# Fitting a helical minibinder to 5-hydroxyisourate hydrolase

The site on this bacterial 5-hydroxyisourate hydrolase posed a problem of mixed chemistry. Leucines lay among histidines, arginines and an aspartate, on strands bordered by loops and the chain's C-terminal tail. Covering hydrocarbon on such a surface also strips water from polar groups, which then need new partners.

The target sequence: MAGISTHVLDTDRGRPAGGVRIDFSMMEDGKWRLVKSVVTNADGRTDKPILAGDEAKVGQYELVFHVTDYLKTRSGTAEADIFIDDPVVRFAIFDAKQHYHVPMLCAPGSFTTYRGS

The starting design, a 77-residue minibinder with three helices: SFEEEEDRLVEQIVRAQARIKELGAVALIRALTADLAALLSEISSMPPRANIREHRGRLREVERLLRAAERARRRRQ

A model of the two together, with the target as the first chain:
């Protein structure tokens, strides 16, 4: 069964980003409904899929990656110039039987996201 | 799984990019930087479950050259 998963990397440091809060929402009846919030583990993953495969439906989805808080609290030099403000990634599922992996590569000044394997 | 293998490859690429930033800009490092950027661009643009064996091989060669450059730089300092 399909589902939704992610993997968050700190590209500035070249390592997984642990402790990133992610808010997951679904479009229902013309409104975004917050379904759950999860936090990445030390490997930059969530311990369970963000959405289990048997719960996936055709529809519109949203992930909010709270990377700003992560970037402020990671150890090291003060992040005097964090430009990116918590990316909001919206996507559509047209085939609920497929798996949807959405990696987030983040740094103070940029991010990259895409559909992974 | 495909997901785990691809994520591991992407993580390794990102780690190599960070290592290059620590070395600074020289001609060889510029070439390695371009290779890593191409690998990441290719992986992020591929359809799901595409074969990444070639990309893994290309990264391994970049990492080999990067380690050699790091050793050579430290000797000169």
């Amino acid at each position: 069964m399909a589902g939704i998963s992610t993997h968050v990397l700190d590209t500035d440091r070249g390592r997984p980003a642990g402790g990133v809060r992610i808010d997951f929402s679904m479009m229902e009846d013309g409104k975004w409904r917050l379904v759950k919030s999860v936090v990445t583990n030390a490997d930059g993953r969530t311990d369970k899929p963000i959405l289990a495969g048997d719960e996936a439906k055709v529809g519109q989805y949203e992930l909010v990656f709270h990377v700003t808080d992560y970037l402020k609290t990671r150890s090291g030099t003060a992040e005097a110039d964090i430009f990116i403000d918590d990316p909001v990634v919206r996507f559509a599922i047209f085939d609920a039987k497929q798996h949807y992996h959405v990696p987030m590569l983040c740094a103070p000044g940029s991010f990259t996201t895409y559909r992974g394997s | 799984s495909f997901e785990e293998e691809e994520d591991r490859l992407v993580e390794q690429i990102v780690r190599a990019q960070a290592r290059i930033k620590e070395l600074g800009a020289v001609a060889l490092i510029r070439a390695l930087t371009a290779d890593l950027a191409a690998l990441l661009s290719e992986i992020s643009s591929m359809p799901p479950r595409a074969n990444i064996r070639e990309h893994r091989g290309r990264l391994r060669e970049v990492e080999r050259l990067l380690r050699a450059a790091e050793r050579a730089r430290r000797r000169r300092q």

All structures here were modeled, so every effect on binding is a prediction rather than a measurement. Each mutant was made from, and compared with, the working design, meaning the best one up to that point.

## Helix 1 and the edges of the site

A18H/P48E was predicted to bind more weakly than the start. The binder's Ala18, in helix 1, had grazed the target's Thr11 through Gly14, while its Pro48, in helix 3, had rested on the target's Arg115. The mutant could not be placed with confidence. Histidine may have crowded that turn, or losing the rigid proline may have hurt, but the two effects could not be separated.

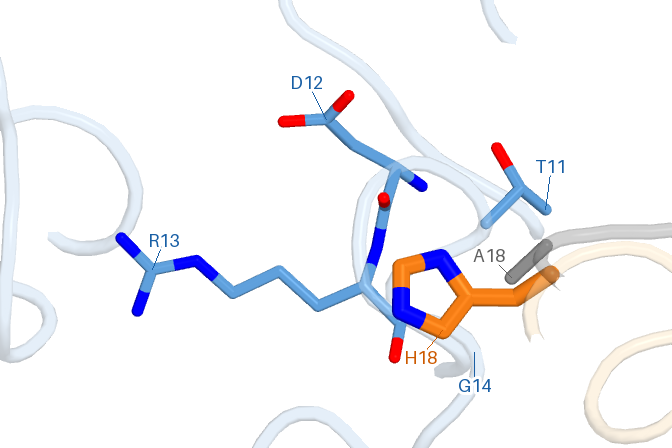
A18H beside the target's Thr11, Asp12, Arg13 and Gly14, with the old side chain gray, the new one orange and target residues blue. Only one of the repeated predictions is pictured each time, with dashes for its possible hydrogen bonds; the text counts only contacts that most of the models share.

E3M/R15K/E63R also lowered predicted affinity. The binder's Glu3 had hydrogen bonded to the target's Ser5 and His99 and formed a salt bridge with Arg45, chemistry that methionine cannot reproduce. Its Arg15 had only brushed the target, and Glu63, in helix 3, had no steady contact. That made E3M the likeliest cause, although no reliable complex emerged to confirm it.

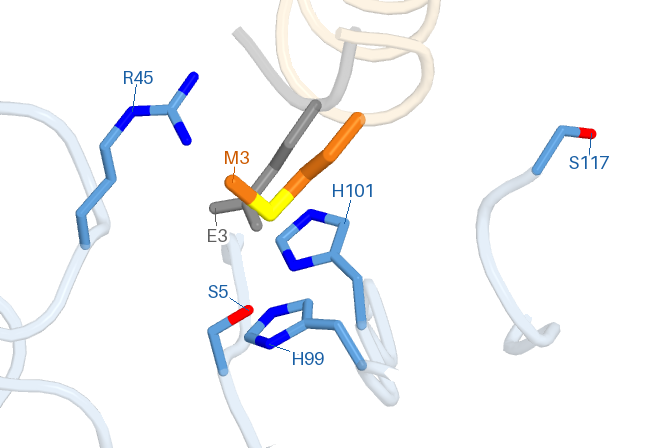
E3M among the target's Ser5, Arg45, His99, His101 and Ser117.

E11M/M46Y left predicted binding about the same. Like the glutamate before it, the binder's Met11 lay against the target's Leu9 and Pro16, and it also reached the target's Arg15. Tyr46, in a binder loop, skimmed the target's Arg115. Those additions may have been offset elsewhere, since the binder lost Glu3's salt bridge and the tail contacts of Pro48 and Arg49. The pair was not kept.

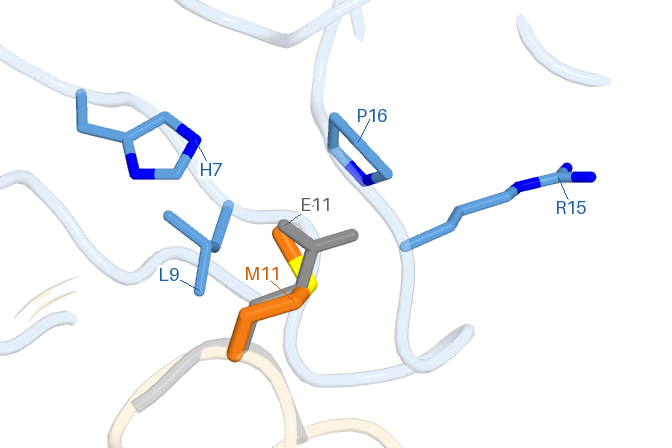
E11M with the target's His7, Leu9, Arg15 and Pro16.

R15K alone made no appreciable difference to modeled binding and was left out. Lysine preserved the positive charge at this helix 1 position and, like arginine, only just reached the target's Gly14. This suggested that the earlier triple had suffered from its other mutations.

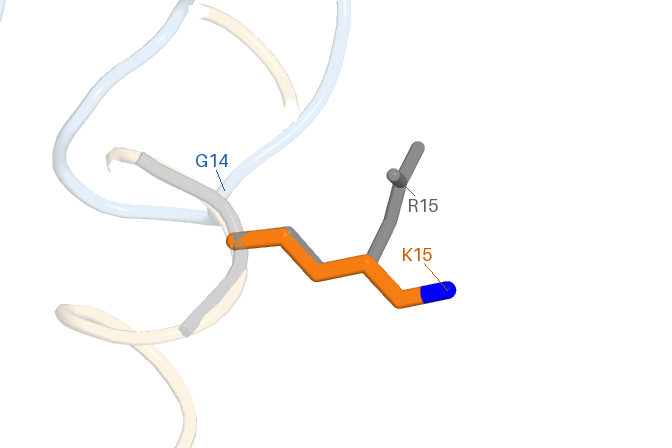
R15K next to the target's Gly14.

## The tail-facing side and helix 2

With S44D, the binder was predicted to bind more weakly. Its Ser44, in helix 2, had sat against the target's Tyr114. The mutant's position was uncertain, but a plausible explanation was the cost of pulling a charged carboxylate out of water beside an aromatic ring.

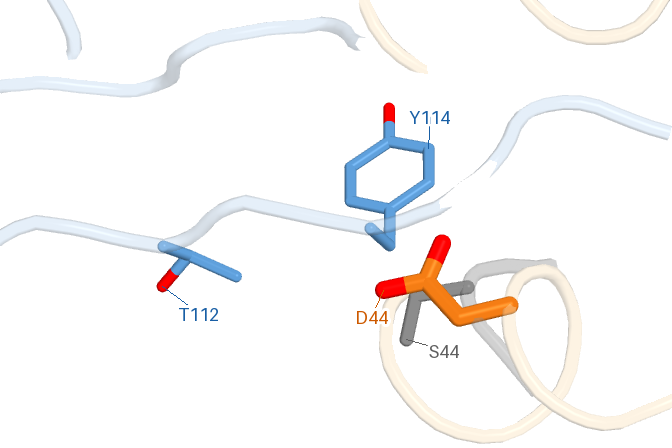
S44D near the target's Thr112 and Tyr114.

E6R/V10L/K21H was predicted to bind far more weakly. Along helix 1, Glu6 had hydrogen bonded to the target's terminal Ser117, Val10 had covered the target's Leu105, and Lys21 had formed a salt bridge with the target's Asp12. The mutations reversed one charge, enlarged a packed side chain and largely removed another charge. With no dependable model of the complex, any of them could have been responsible.

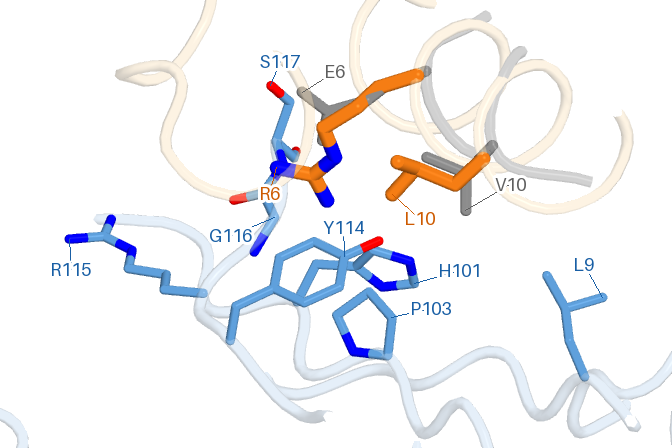
E6R and V10L, laid onto the earlier design's pose, with target residues including His101, Pro103, Tyr114 and Ser117.

I29F was predicted to bind more tightly and became the working design. Neither isoleucine nor phenylalanine at this helix 2 position made steady contact with the target. Elsewhere, the binder's Ala18 settled against the target's Arg13, while Pro48 left the target's Arg115. The benefit was presumably indirect, perhaps through altered packing between the binder's helices.

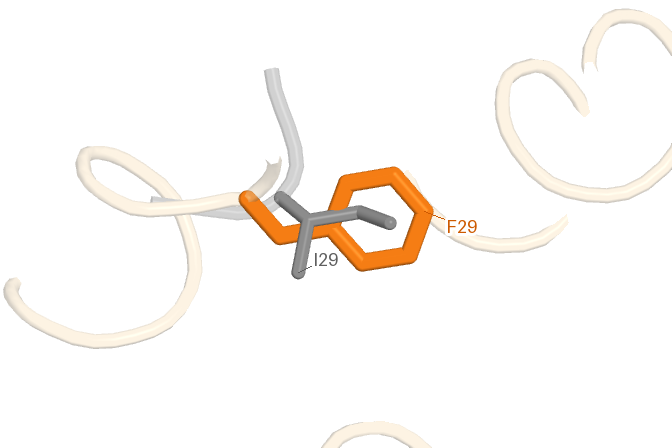
I29F, with no target residue close enough to be drawn.

## The middle and N-terminal end of helix 1

Repeating R15K on the Phe29 background left expected affinity essentially unchanged. The binder's Arg15 now lay against the target's Gly14, and lysine loosened that contact at no evident cost. Arginine stayed.

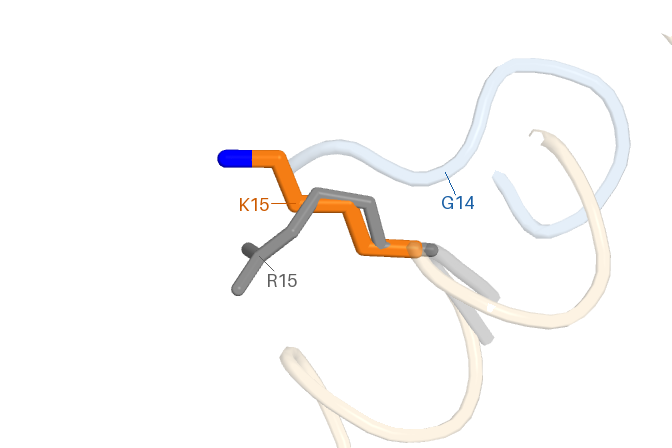
R15K and the target's Gly14.

R15H was likewise predicted to bind about as well as the working design and was not adopted. Histidine replaced simple packing with a hydrogen bond to the backbone of the target's Gly14. A new hydrogen bond often just replaces one to water, which may be why it brought no clear gain.

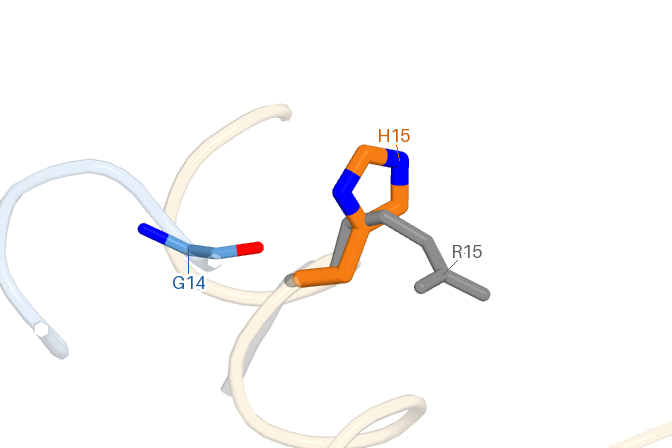
R15H alongside the target's Gly14.

For F2D/D7T/L40Y, predicted binding fell sharply. The binder's Asp7 had nestled among the target's His7, Arg45 and His101, with a salt bridge to the arginine and a hydrogen bond to His101. Neutral threonine could not supply that ion pair. However, the binder's Phe2 had also grazed the target's Ser117, and Leu40, in helix 2, had met the target's Leu105, where tyrosine might be too bulky. No convincing arrangement was found, so the cause remained open.

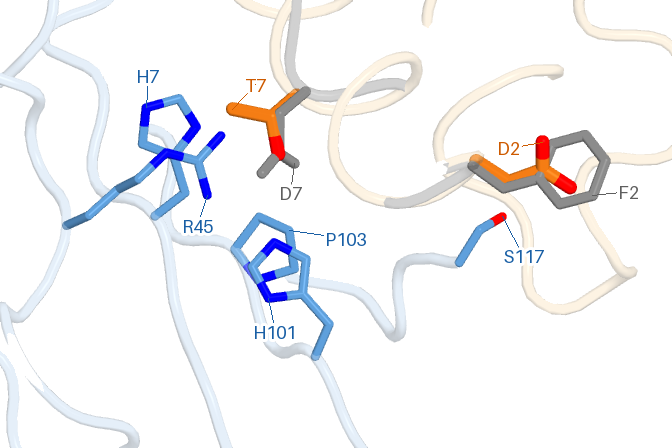
D7T and F2D, laid onto the earlier design's pose, with the target's His7, Arg45, His101, Pro103 and Ser117.

F2R/E6A/P48H, too, was expected to bind much more weakly. All three original residues had adjoined the target's Ser117: Phe2 marginally, Pro48 by packing and Glu6 through hydrogen bonds. An alanine side chain cannot make those bonds, which offered one explanation, but the mutant's placement was too doubtful to test it.

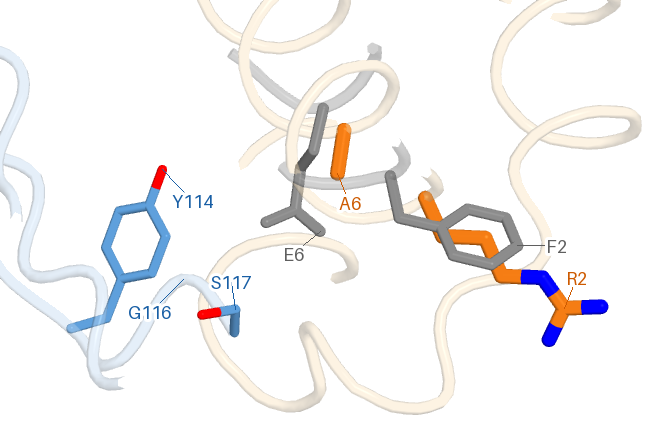
E6A and F2R by the target's Tyr114, Gly116 and Ser117.

## Helix 3 and the polar patch opposite helix 1

G57A/A68E was predicted to bind far more tightly, and both mutations joined I29F in the working design. Neither helix 3 position had a steady target contact before or after. The binder's Pro48 regained the target's Arg115, which hardly explained so large a change. Alanine favors a helix more than glycine does, and Glu68 could pair with nearby binder arginines, so a steadier helix was a reasonable guess. Neither mutation was tested alone.

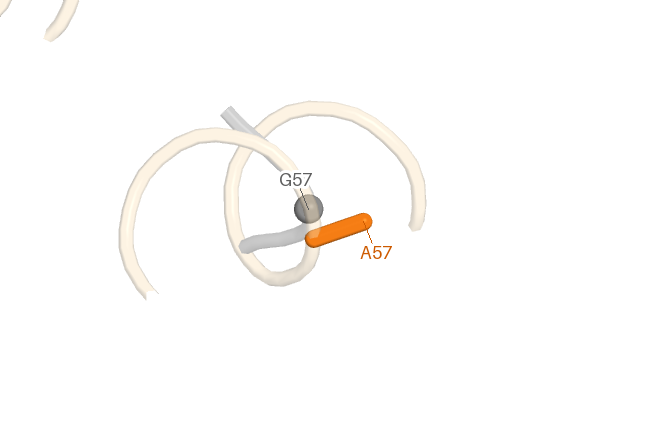
G57A, with no target residue within drawing range.

E3W/D7Q brought a large drop in computed affinity. The binder's Trp3 lay over the target's Ser5 and His99 without glutamate's hydrogen bonds. Gln7 hydrogen bonded to the target's His7 instead of His101. Both salt bridges to the target's Arg45 disappeared, and the binder's Val14 came off the target's Leu9. Covering this patch was apparently a poor substitute for matching its charge.

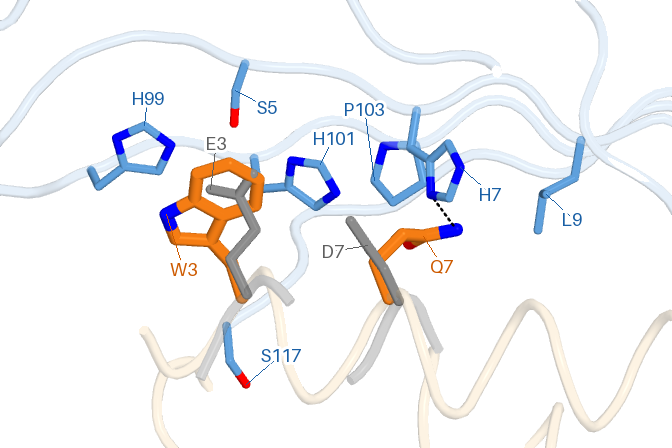
E3W and D7Q with target residues including Ser5, His7, His99 and His101.

The R15H/P48E mutant was predicted to bind more weakly. Its His15 again bonded to the backbone of the target's Gly14, while Glu48 gave up proline's contact with the target's Arg115 and scarcely reached Ser117. A backbone hydrogen bond to that serine shifted from the binder's Arg49 to Pro47, and Glu3 lost its salt bridge while gaining a bond to the target's His101. Since R15H alone had been neutral on an earlier background, suspicion fell on P48E.

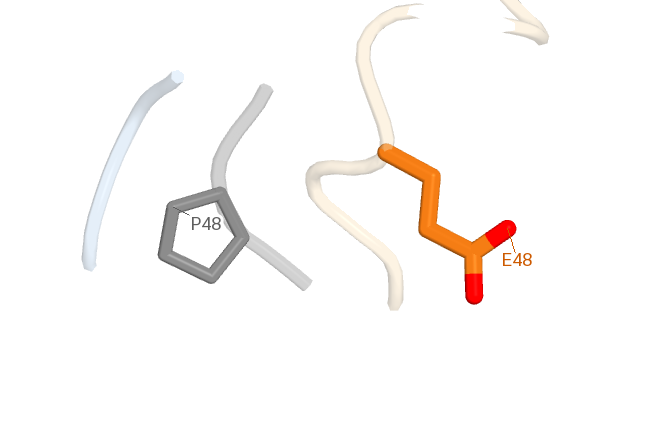
P48E, with the old binder laid onto the new pose and no target residue near enough to show.

Modeled binding also weakened with F2Y/R15K/A31S. The binder's Tyr2 met the target's Ser117 more fully than phenylalanine had, position 15 stayed marginal, and position 31 stayed out of contact. Meanwhile, the binder's Glu3, Pro48 and Arg49 lost contacts with the target's tail. Tyrosine may have displaced the tail, or serine may have destabilized helix 2.

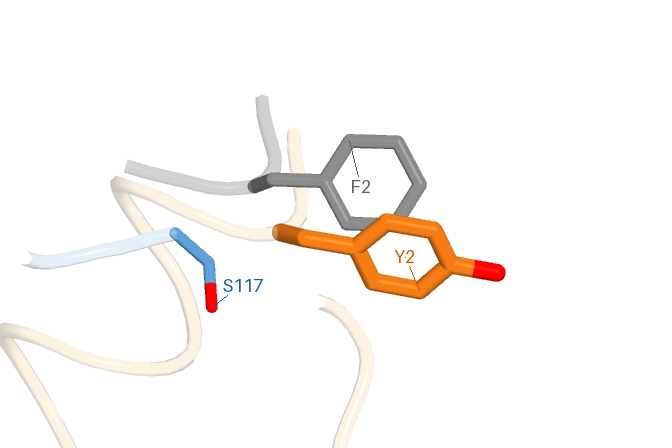
F2Y beside the target's Ser117.

## The leucine patch and the terminal serine

V14N was predicted to bind far more weakly. The binder's Val14, midway along helix 1, had fitted against the target's Leu9, Thr11 and Gly14. Asparagine is similar in size but polar, so the likely penalty was burying an amide against a leucine. No trustworthy complex was obtained, though here the loss belonged to a single mutation.

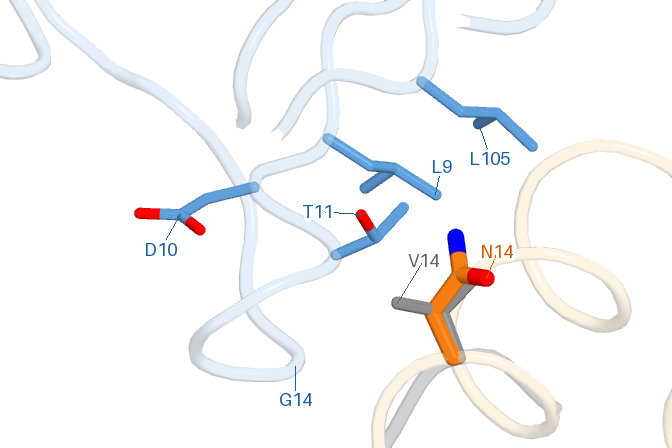
V14N, laid onto the earlier design's pose, with the target's Leu9, Asp10, Thr11, Gly14 and Leu105.

F2N/E6L greatly reduced predicted affinity as well. The binder's Asn2 lost phenylalanine's faint contact, and Leu6 leaned on the target's Gly116 instead of hydrogen bonding to Ser117. The binder's Glu3 also lost its links to the target's Ser5 and Arg45, and Val14 left the target's Leu9. Arginine, alanine and leucine at position 6 had now each accompanied a large loss, which implicated the glutamate's hydrogen bonds without isolating them.

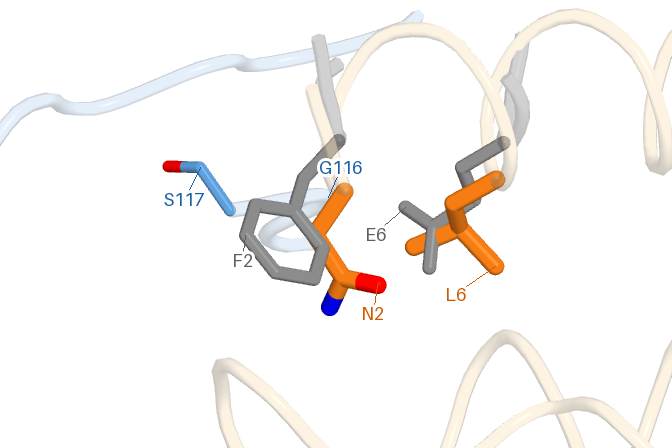
E6L and F2N near the target's Gly116 and Ser117.

R15K/R19E/N51H was predicted to bind more tightly and was carried forward. In helix 3, His51 hydrogen bonded to the target's Ser117, where asparagine had made no steady contact. The binder's Lys15 remained peripheral, and position 19 stayed off the interface. Its Leu40 and Pro48 gained packing against the target's Tyr114 and Ser117, respectively, although Glu3 lost contacts with the target's Ser5, Arg45 and Ser117. A better hold on the tail may have outweighed those losses, but the charge reversal at position 19 could also have contributed.

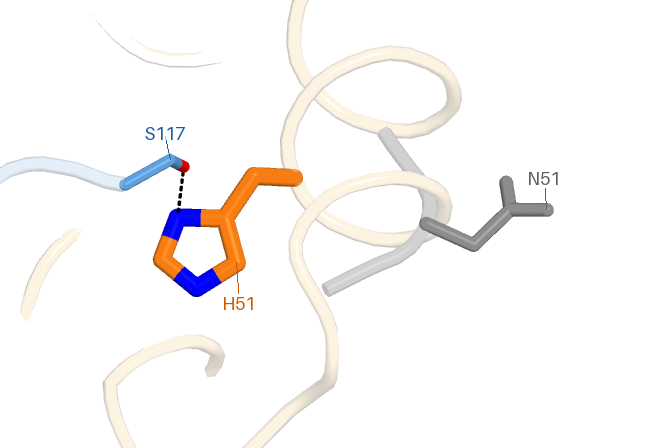
N51H and the target's Ser117, with the old binder laid onto the new pose.

E3L/E6N/P48T was expected to bind much more weakly and was discarded. The binder's Leu3 touched the target's His101 and Ser117 but lacked glutamate's hydrogen bond to His99. Asn6 and Thr48 no longer held the target's Ser117, and His51 lost its bond there too. The binder's Asp7 and Val10 also slipped off the target's His7 and Leu105. Asparagine, shorter than glutamate and uncharged, may have been unable to secure the tail.

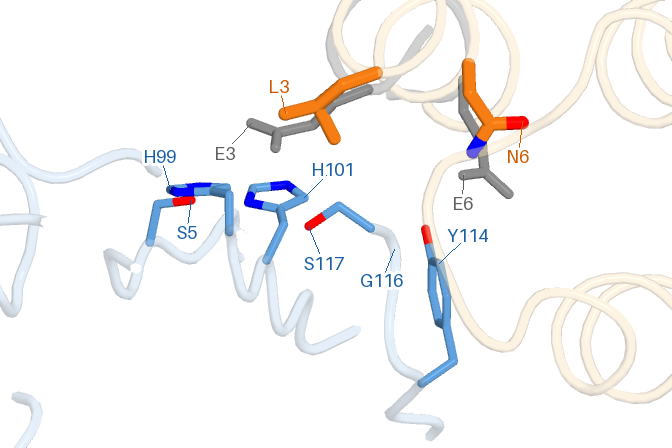
E3L and E6N with the target's Ser5, His99, His101, Tyr114, Gly116 and Ser117.

## The interface as a whole

The best design overall carried R15K/R19E/I29F/N51H/G57A/A68E and was predicted to bind far more tightly than the start.

Its sequence: SFEEEEDRLVEQIVKAQAEIKELGAVALFRALTADLAALLSEISSMPPRAHIREHRARLREVERLLREAERARRRRQ

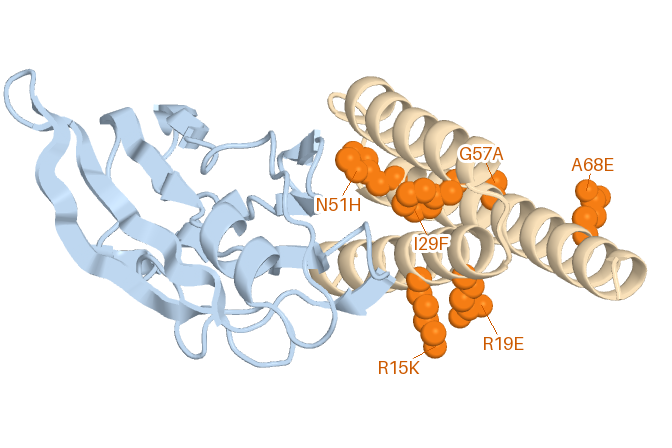
The final complex, with the target pale blue, the binder pale orange and side chains that differ from the start as orange spheres.

The predictions favored a helix 1 with an acidic beginning and a nonpolar middle. Glu3 faced the target's His99 and His101, Asp7 its Arg45 and His101, and Glu6 its Ser117. Compact Val10 and Val14 covered the target's Leu105 and Leu9, while small Ala18 and positive Lys21 met its Arg13 and Asp12. Of these binder positions, only Val14 was tested alone.

Near the target's tail, the models favored a binder with Leu40, Pro48 and a hydrogen-bonding His51, and preferred serine to aspartate at position 44. Position 15 tolerated arginine, lysine or histidine. The predictions argued against making Val14 polar or stripping the acids from positions 3, 6 and 7. They also rewarded changes beyond the contact surface, where the largest predicted gain arose.